The site on this aldehyde-activating protein from Hyphomicrobiales posed a problem of mixed chemistry. Arginines and acidic residues surrounded a few nonpolar side chains, so a binder had to cover hydrophobic surface while accommodating both signs of charge. No binding measurements entered this work; every structure and outcome was computed.

Target sequence: MAKVRHLEKDSAINETDAAGTAALRKGSTGREETTITGACLCGAVKFTLAGDPIRAGLCHCQDCRRASGSAFSTFLIWDRSAFACTGPTGVYEGRSFCSSCGSRVFSLRPEEAEIMAGALDRAPAGFTPGYELWTKRREPWLRPVRSAKQFEEDRG

Starting sequence of the 90-residue minibinder: GFMEDMAEMLALIKEGIALMKRIIALLSSGASPYDPVVKELISRVYQIDEKLIDVYLRNGKAILKASPEVKEEYKEYKKLFKEVHRLKNQ

Folding the sequences together gives this model.
């Protein structure tokens, strides 16, 4: 079960500034809107995100390791309404991947969209993860991200 | 419509809760997350969850505002979801 870190309502923990900057869009009458883009490895899945992420983190849990194929996952969270995508996706236990190339791209929940950092076309400027989850499973060769809050398991 | 979505959302939530309680009982008693019975129950929870997401995107916020019963059950659903994840990844 993906429980999922983004099912929590505690989005206010310390990730106060997701001001990683994408190119600003100038609307004719609305407020300025940052648009961030991403894709799978083959490009068949493409997505967009309106505005800045709410928070970002790392997760060391076994599910994240297996789903990503990495020692940990790196993710960023947006409001679900900010997310749009096209292309052929499959889903396994809430985890979306490109059905053409297998790339793990995002996980979608009713209220939030979790984006795999590696699927973004560009890292947000000034991006630093604000927290790490499941640090009790962090591999010994990894150092904690400086200034990130450390959680032995999920955030709450 | 709205009333149909409310009934569907509540039914999905209650079924998910029942399945997750079974999963928690098995994992707490030492069953592996890869035990075929546990895997099947988890699969059924995610099938429910996908339908719940669809309903939520249609009317979920309004339903939660209008129905204390659905709101309370959805809190329990989310709580159990987290507990399953915790036990699975111990």
């Amino acid at each position: 079960m993906a429980k999922v870190r983004h099912l929590e309502k505690d989005s206010a923990i310390n990730e106060t500034d997701a001001a990683g900057t994408a190119a600003l869009r100038k609307g004719s009458t609305g407020r300025e809107e940052t648009t961030i883009t991403g894709a799978c490895l083959c490009g068949a899945v493409k997505f967009t995100l309106a505005g800045d992420p709410i928070r970002a983190g790392l997760c060391h849990c076994q599910d994240c390791r297996r789903a990503s194929g990495s020692a940990f996952s790196t993710f960023l969270i947006w409001d679900r309404s900010a997310f749009a995508c096209t292309g052929p996706t499959g889903v396994y236990e809430g985890r979306s991947f490109c059905s053409s190339c297998g790339s793990r791209v995002f996980s979608l929940r009713p209220e939030e969209a979790e984006i795999m950092a590696g699927a973004l076309d560009r890292a947000p400027a000034g991006f630093t993860p604000g927290y790490e989850l499941w640090t009790k499973r962090r591999e010994p060769w990894l150092r904690p991200v400086r200034s990130a809050k450390q959680f032995e398991e999920d955030r709450g | 419509g709205f009333m149909e979505d409310m009934a569907e959302m509540l039914a999905l939530i209650k079924e998910g809760i029942a399945l997750m309680k079974r999963i928690i009982a098995l994992l707490s008693s030492g069953a592996s997350p890869y035990d075929p019975v546990v895997k099947e129950l988890i699969s059924r929870v995610y099938q429910i969850d996908e339908k719940l997401i669809d309903v939520y995107l249609r009317n979920g916020k309004a339903i939660l505002k209008a129905s204390p019963e659905v709101k309370e059950e959805y809190k329990e659903y989310k709580k159990l979801f987290k507990e399953v994840h915790r036990l699975k990844n111990q």

The starting binder engaged the target mainly through two helices. Helix 2 lay against the target's Glu93, Arg109 and Pro110, while helix 4 reached its Asp63, Trp134 and Arg137. Each candidate carried two mutations and was compared with the parent sequence, the best design up to that point. Below, mutated residues belong to the binder and their contact partners to the target.

The first candidate combined Ile42Val with Phe81Ile. Ile42 had grazed Met1 and Glu93, and Phe81 had rested on Met1 and Val4. Predicted binding trailed that of the parent sequence. Val42 only brushed Glu93, Ile81 made no lasting contact, and the binder shifted. The smaller side chains probably covered too little of the target.

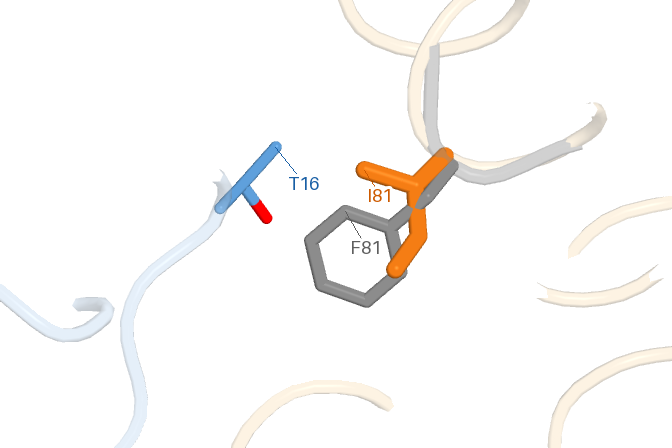
Phe81Ile near target Thr16, with the old binder overlaid on the new pose, the old side chain gray, the new one orange and the target blue. Only one of the repeated predictions is pictured each time, with dashes for its possible hydrogen bonds; only those that persist from model to model count as bonds in the text.

Phe81Trp was paired with Asn89Gln. Phe81 had covered Met1 and Val4, while Asn89, at the end of helix 4, had packed against Cys61, Asp63 and Trp134 and hydrogen-bonded to Gln62, Asp63 and Arg137. The modelled grip was far looser than before. Trp81 retained only Val4, and Gln89 lost both the packing against Asp63 and the bond to its backbone. The longer amide may have fitted this polar niche poorly.

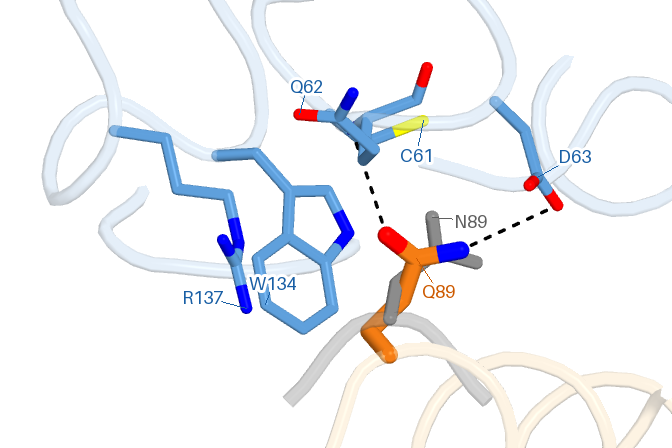
Asn89Gln with target Cys61, Gln62, Asp63, Trp134 and Arg137.

Ile23Val and Asp49Glu followed. Ile23 had no steady target contact, and Asp49, in helix 2, had formed a salt bridge with Arg109. The predicted interface was better than that of the parent sequence, and both mutations were carried forward. Val23 remained uninvolved, whereas Glu49 kept the bridge and also packed against Arg109. Binder Leu52 and Ile53 gained contact with Pro110 and Arg109, respectively. The extra methylene plausibly let the helix settle more closely.

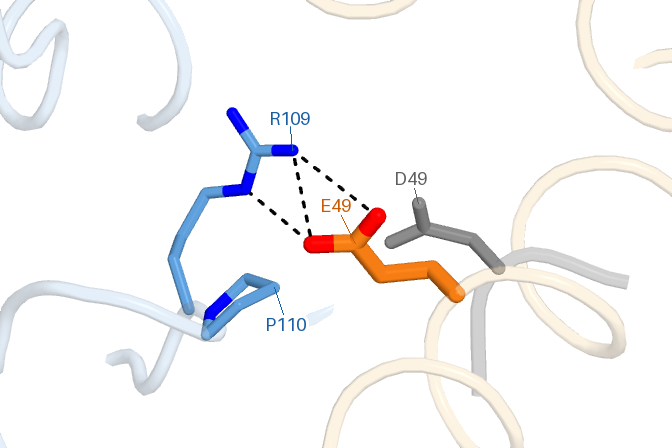
Asp49Glu with target Arg109 and Pro110.

Lys82Ile and Arg86Leu removed two charges from helix 4. Lys82 had hydrogen-bonded to the Gly156 backbone, and Arg86 had skimmed Trp134, Glu153 and Asp154. The mutations left predicted binding essentially unchanged and were not retained. Ile82 merely grazed Asp154, while Leu86 packed against Trp134 and Glu153, perhaps offsetting the lost bond.

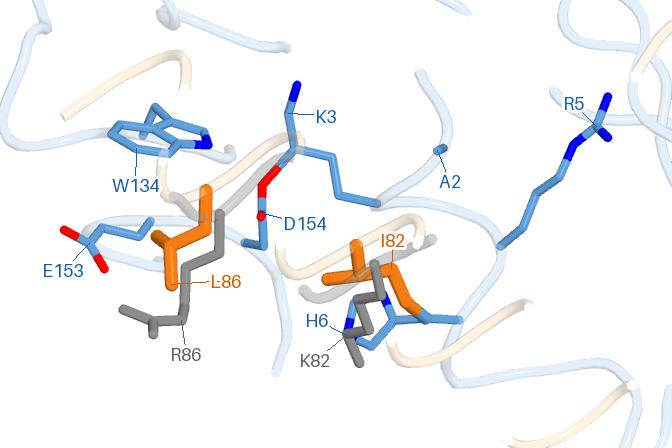
Lys82Ile and Arg86Leu near target Arg5, Trp134, Glu153 and Asp154.

The next candidate carried Lys78Arg and His85Asp, also in helix 4. Lys78 had paired with Glu111, and His85 had contacted Met1, Arg5 and Trp134 and hydrogen-bonded to Asp154. Computed binding fell far below that of the parent sequence. Arg78 lost the salt bridge and approached Arg109. Asp85 paired with Arg5 but gave up Trp134 and Asp154 and lay near Asp63. Like-charge repulsion at both positions probably outweighed the new pairing.

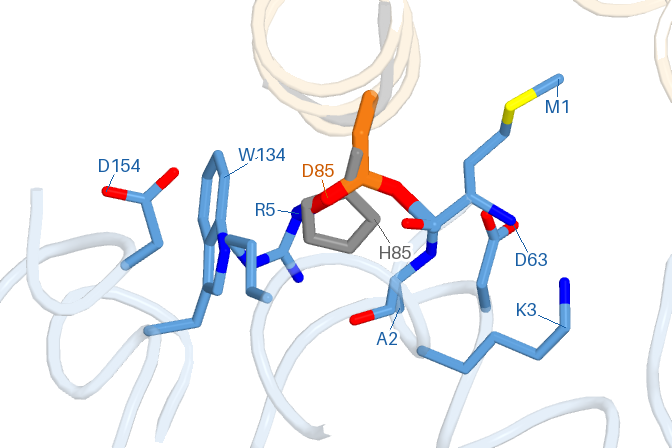
His85Asp with target Met1, Arg5, Asp63, Trp134 and Asp154.

Lys61Trp and Arg86Phe introduced two aromatic rings. Lys61, in helix 3, had lightly touched Asp79, and Arg86 had skimmed Trp134, Glu153 and Asp154. The predicted hold was much looser than before. Trp61 found no partner, and binder Tyr56 and Tyr74 lost interactions with Glu111. Phe86 made the same contacts as the tolerated leucine, which pointed toward position 61, although the ring's bulk may also have mattered.

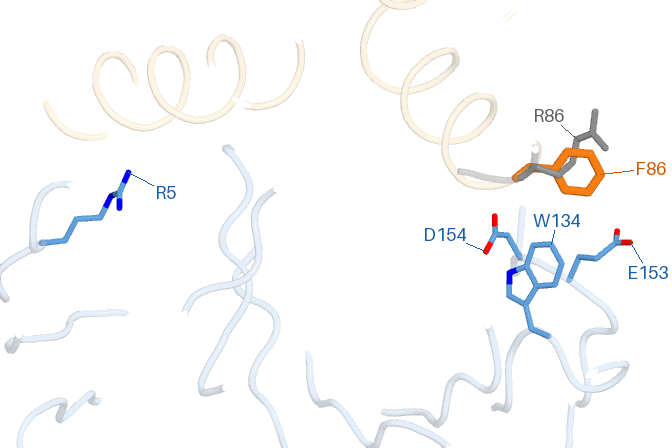
Arg86Phe with target Arg5, Trp134, Glu153 and Asp154.

Ile53Tyr and His85Trp enlarged one residue on each main helix. Ile53 had nestled against Leu108, Arg109 and Pro110, and His85 had lain on Met1, Arg5 and Trp134 while bonding to Asp154. The modelled interface was far worse than that of the parent sequence. Tyr53 lost Leu108, and Trp85 gained Cys61 and Asp63 but lost Met1 and the hydrogen bond. The binder moved, and its Glu49 no longer formed the salt bridge to Arg109, suggesting that the larger rings did not fit.

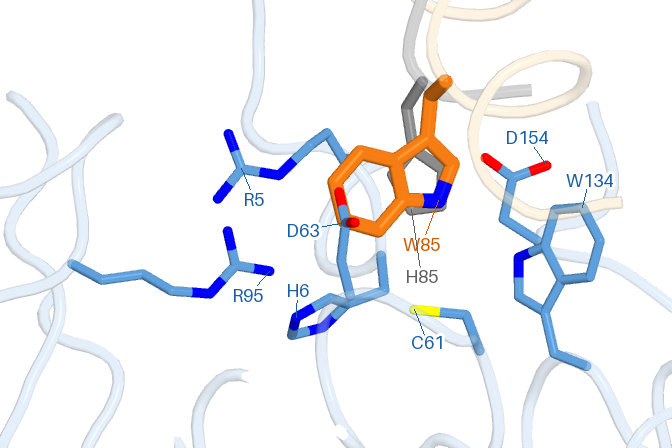
His85Trp with target Arg5, Cys61, Asp63, Trp134 and Asp154.

Glu49Lys was combined with Arg86Ala. Glu49 had been paired with Arg109, and Arg86 had made only its glancing contacts around Trp134. These mutations greatly weakened predicted binding. Lys49 still lay against Arg109 but could not form a salt bridge, Ala86 barely reached Trp134 and Glu153, and the pose changed. Placing a cation beside the arginine was the likelier cause.

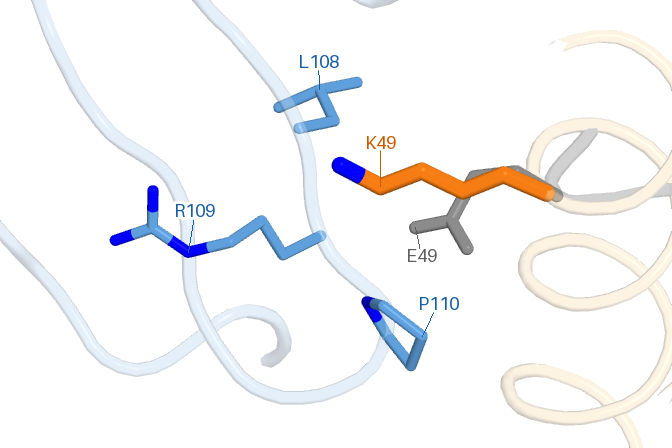
Glu49Lys with target Leu108, Arg109 and Pro110.

Ile53Leu came with Glu83Arg. Ile53 had contacted Leu108, Arg109 and Pro110, whereas Glu83 had no stable partner. Predicted binding lagged behind that of the parent sequence. Arg83 also made no contact, and Leu53, like the tyrosine, lost Leu108. New polar contacts from binder Tyr46 and Lys82 did not compensate, so the branching of isoleucine seemed to suit this patch better.

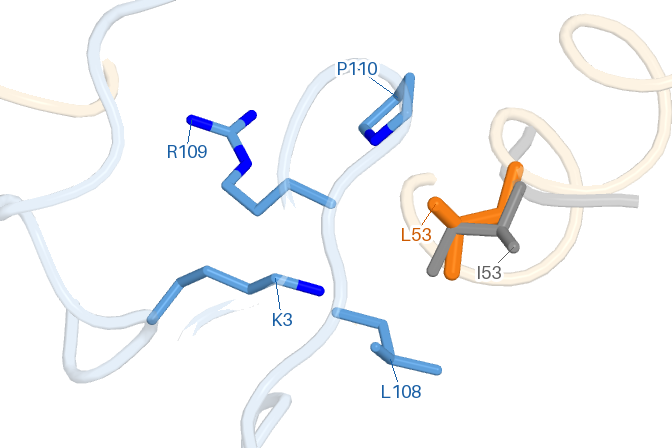
Ile53Leu with target Leu108, Arg109 and Pro110.

Ala31Val and Tyr74Trp altered a loop and helix 4. Ala31 had no lasting target contact, while Tyr74 had packed against Glu111 and hydrogen-bonded to it. The computed grip was tighter than before, and both mutations entered the parent sequence. Val31 gained no partner. Trp74 preserved both interactions and extended onto Pro110, which binder Leu52 released. The indole probably helped by covering the proline while still offering a hydrogen-bond donor.

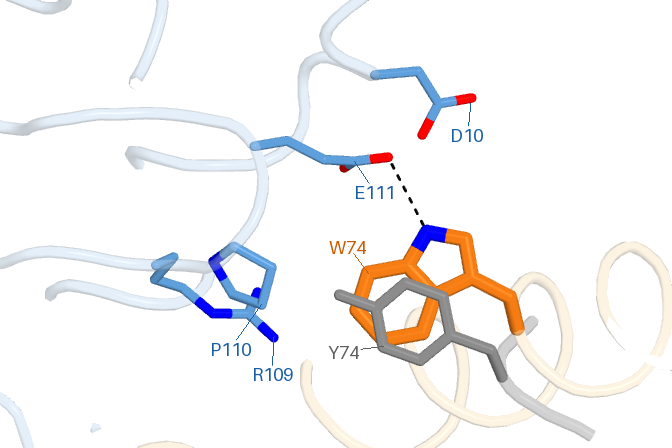
Tyr74Trp with target Arg109, Pro110 and Glu111.

Trp74Asp was then paired with Asn89Val. Trp74 had spanned Pro110 and Glu111, and Asn89 had packed among Cys61, Asp63 and Trp134, bonding to Asp63 and Arg137. The predicted interface was much poorer than that of the parent sequence. Asp74 lost the packing and placed its charge near Glu111. Val89 kept the main-chain bond to Arg137 but none to Asp63, and the binder shifted. Both repulsion and lost hydrogen bonds probably contributed.

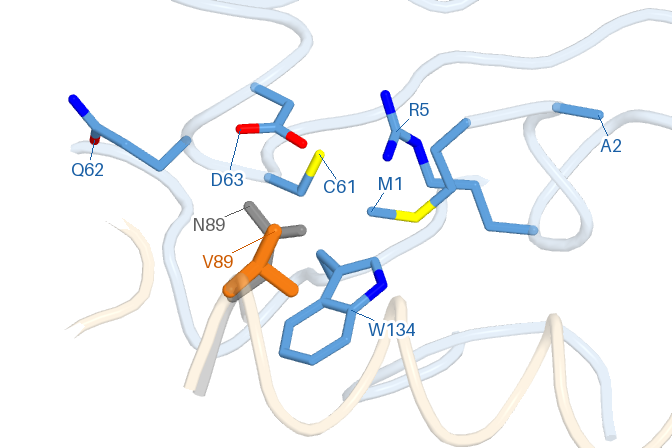
Asn89Val with target Cys61, Gln62, Asp63 and Trp134.

Glu49Arg and His85Phe came next. Glu49 had paired with Arg109, while His85 in this model had touched Met1, Cys61 and Trp134 and hydrogen-bonded to Ala2 and Arg5. The changes sharply weakened modelled binding. Arg49 only grazed Arg109 and Pro110, and Phe85 kept just Cys61 and Trp134, with no hydrogen bonds. This was consistent with a need for an acid at 49 and a compact polar ring at 85.

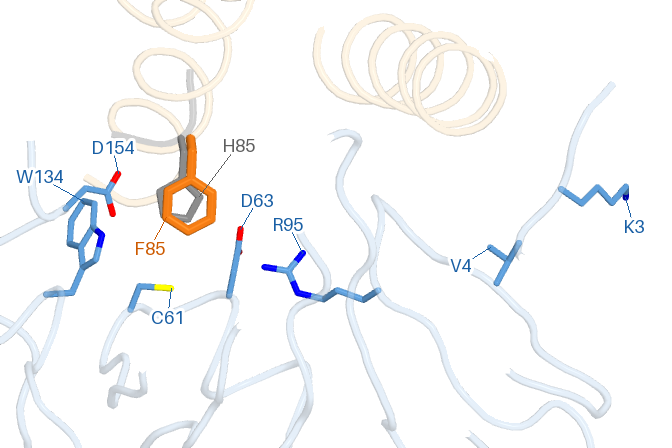
His85Phe with target Cys61, Asp63, Trp134 and Asp154.

Glu50Phe and Tyr56Thr both lay in helix 2. Glu50 had brushed Val91, and Tyr56 had covered Pro110 and Glu111. Predicted binding dropped far below that of the parent sequence. Phe50 made no steady contact, and Thr56 offered only a hydrogen bond to the Pro110 backbone, apparently a poor substitute for an aromatic face.

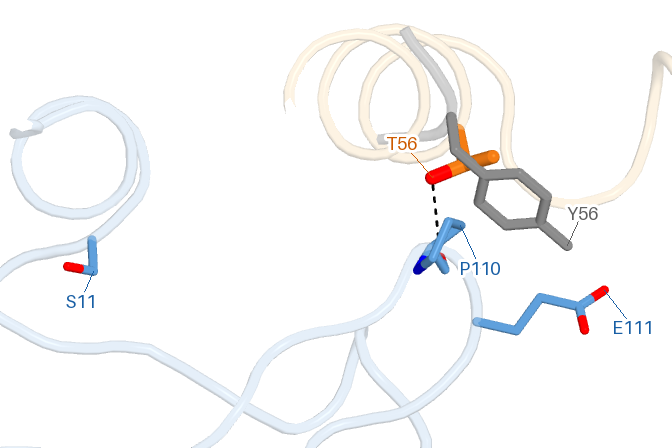
Tyr56Thr with target Pro110 and Glu111.

Lys75Glu and Glu76Leu changed neighbouring residues of helix 4, neither of which had a steady target contact. The predicted grip was tighter than before, and both mutations were kept. The new side chains likewise made no lasting contact, so the contacts did not explain the gain.

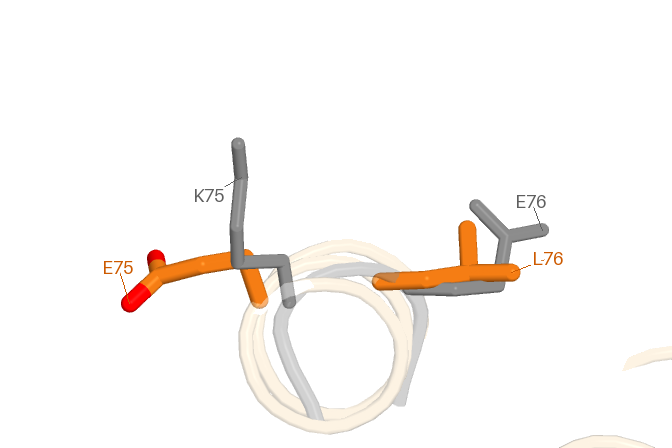
Lys75Glu and Glu76Leu, with no target residue close enough to be drawn.

Tyr46Arg was tested with Asn89Glu. Tyr46, in helix 2, had rested on Glu93 and Gly94, and Asn89 had bonded to Gln62, Asp63 and Arg137. The computed interface was far worse than that of the parent sequence. Arg46 lost Gly94, and Glu89 formed a salt bridge with Arg137 but sat close to Asp63. The pose moved, and binder Lys88 switched from Asp63 to Glu93. Repulsion from Asp63 probably cost more than the arginine pairing returned.

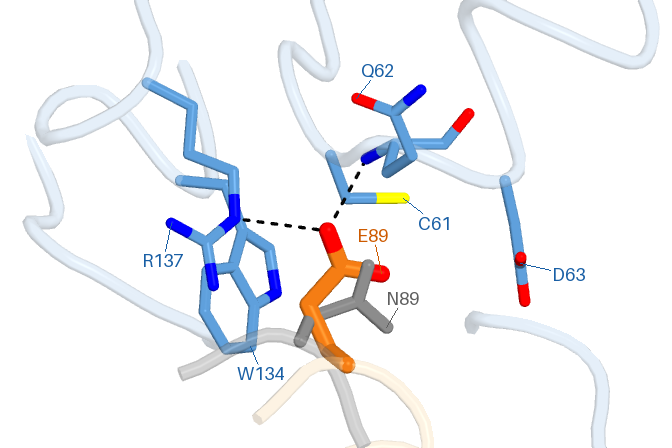
Asn89Glu with target Cys61, Gln62, Asp63, Trp134 and Arg137.

Ile53Glu and Asn89Asp introduced two acids. Ile53 had occupied the patch from Leu108 to Pro110, and Asn89 had bonded to both the side chain and backbone of Asp63. The mutations greatly reduced predicted binding. Glu53 paired with Arg80 but lost Leu108 and Arg109, while Asp89 paired with Arg137 but lost Cys61 and Asp63. The new salt bridges apparently could not replace nonpolar packing and the amide's hydrogen-bond donor.

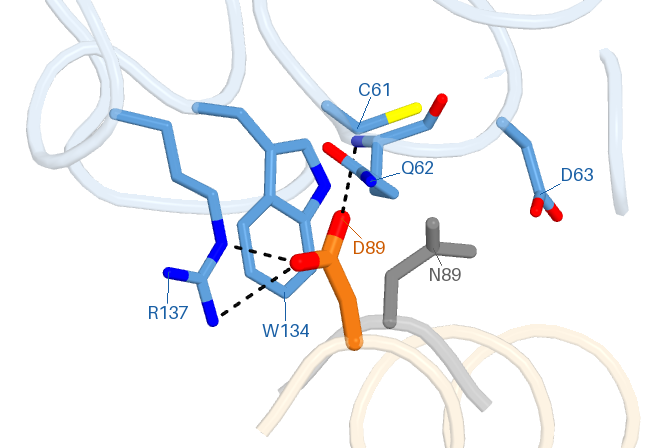
Asn89Asp with target Cys61, Gln62, Asp63, Trp134 and Arg137.

Tyr34Leu accompanied Lys61Ser. Tyr34, in a loop, had grazed Arg66, and Lys61 now formed a salt bridge with Asp79. Modelled binding fell well short of that of the parent sequence, by a large margin. Neither new residue held a target contact, although binder Lys39 gained a hydrogen bond to Tyr92. As with tryptophan at 61, removing the cation near Asp79 was a plausible cause.

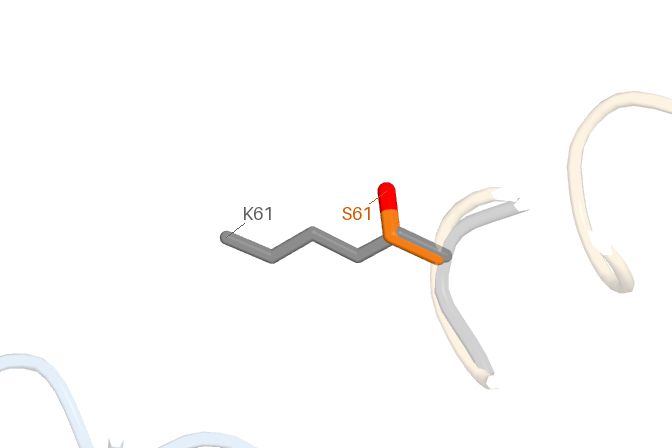
Lys61Ser, with the old binder overlaid on the new pose and no target residue close enough to be drawn.

Lys82Arg was combined with Gln90Glu. Lys82 had lightly touched Asp154, and the terminal Gln90 had bonded to Arg137 through its main chain. The predicted grip was neither tighter nor looser than before, and the parent sequence was retained. Arg82 packed against Val4 and paired with Glu8, while binder Tyr56 lost a hydrogen bond to Glu111. Glu90 preserved the bond to Arg137, presumably because it did not depend on the side chain.

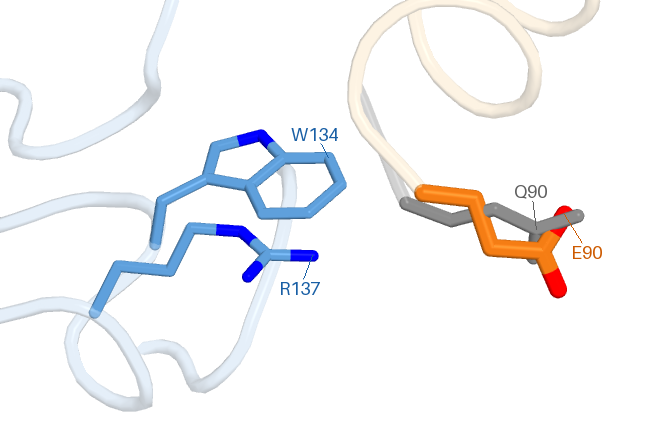
Gln90Glu with target Trp134 and Arg137.

The best design carried Ile23Val, Ala31Val, Asp49Glu, Tyr74Trp, Lys75Glu and Glu76Leu. Its interface was confidently modelled, and its predicted binding far exceeded that of the starting binder.

Final sequence: GFMEDMAEMLALIKEGIALMKRVIALLSSGVSPYDPVVKELISRVYQIEEKLIDVYLRNGKAILKASPEVKEEWELYKKLFKEVHRLKNQ

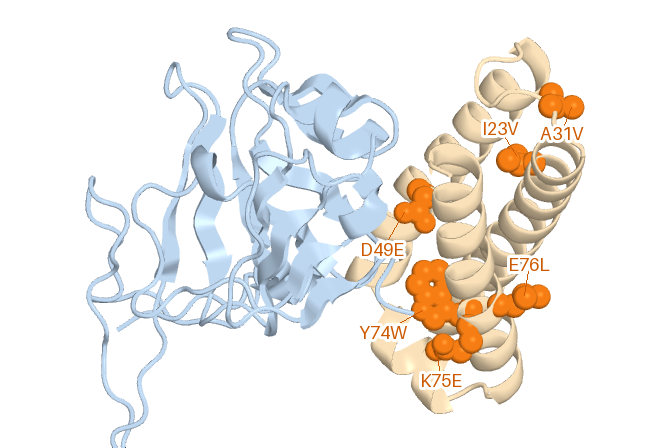
The final complex, with the target pale blue, the binder pale orange and side chains that differ from the start shown as orange spheres.

Because mutations came in pairs, the preferences at individual positions remained inferences. Along the target's stretch from Leu108 to Glu111, the predictions favored glutamate at binder position 49 for Arg109, isoleucine at 53 for the nonpolar patch, aromatic rings at 56 and 74 over Pro110 and Glu111, and lysine at 78 for Glu111. Binder Tyr46, Phe81 and Lys61 extended the interface to Glu93, Arg109 and Asp79, respectively. Around the target's Asp63 and Trp134, the predictions favored histidine at 85 and a short, neutral amide at 89, with binder Lys88 pairing with Asp63. Positions 82 and 90 appeared tolerant, and 86 accepted leucine.

The predictions disfavored cations at 49, acids at 74, 85 or 89, larger rings at 53 or 85, and loss of the ring at 56 or the charge at 61. Overall, they favored close packing with matched charges, and a new salt bridge did not make up for lost packing or a like charge nearby.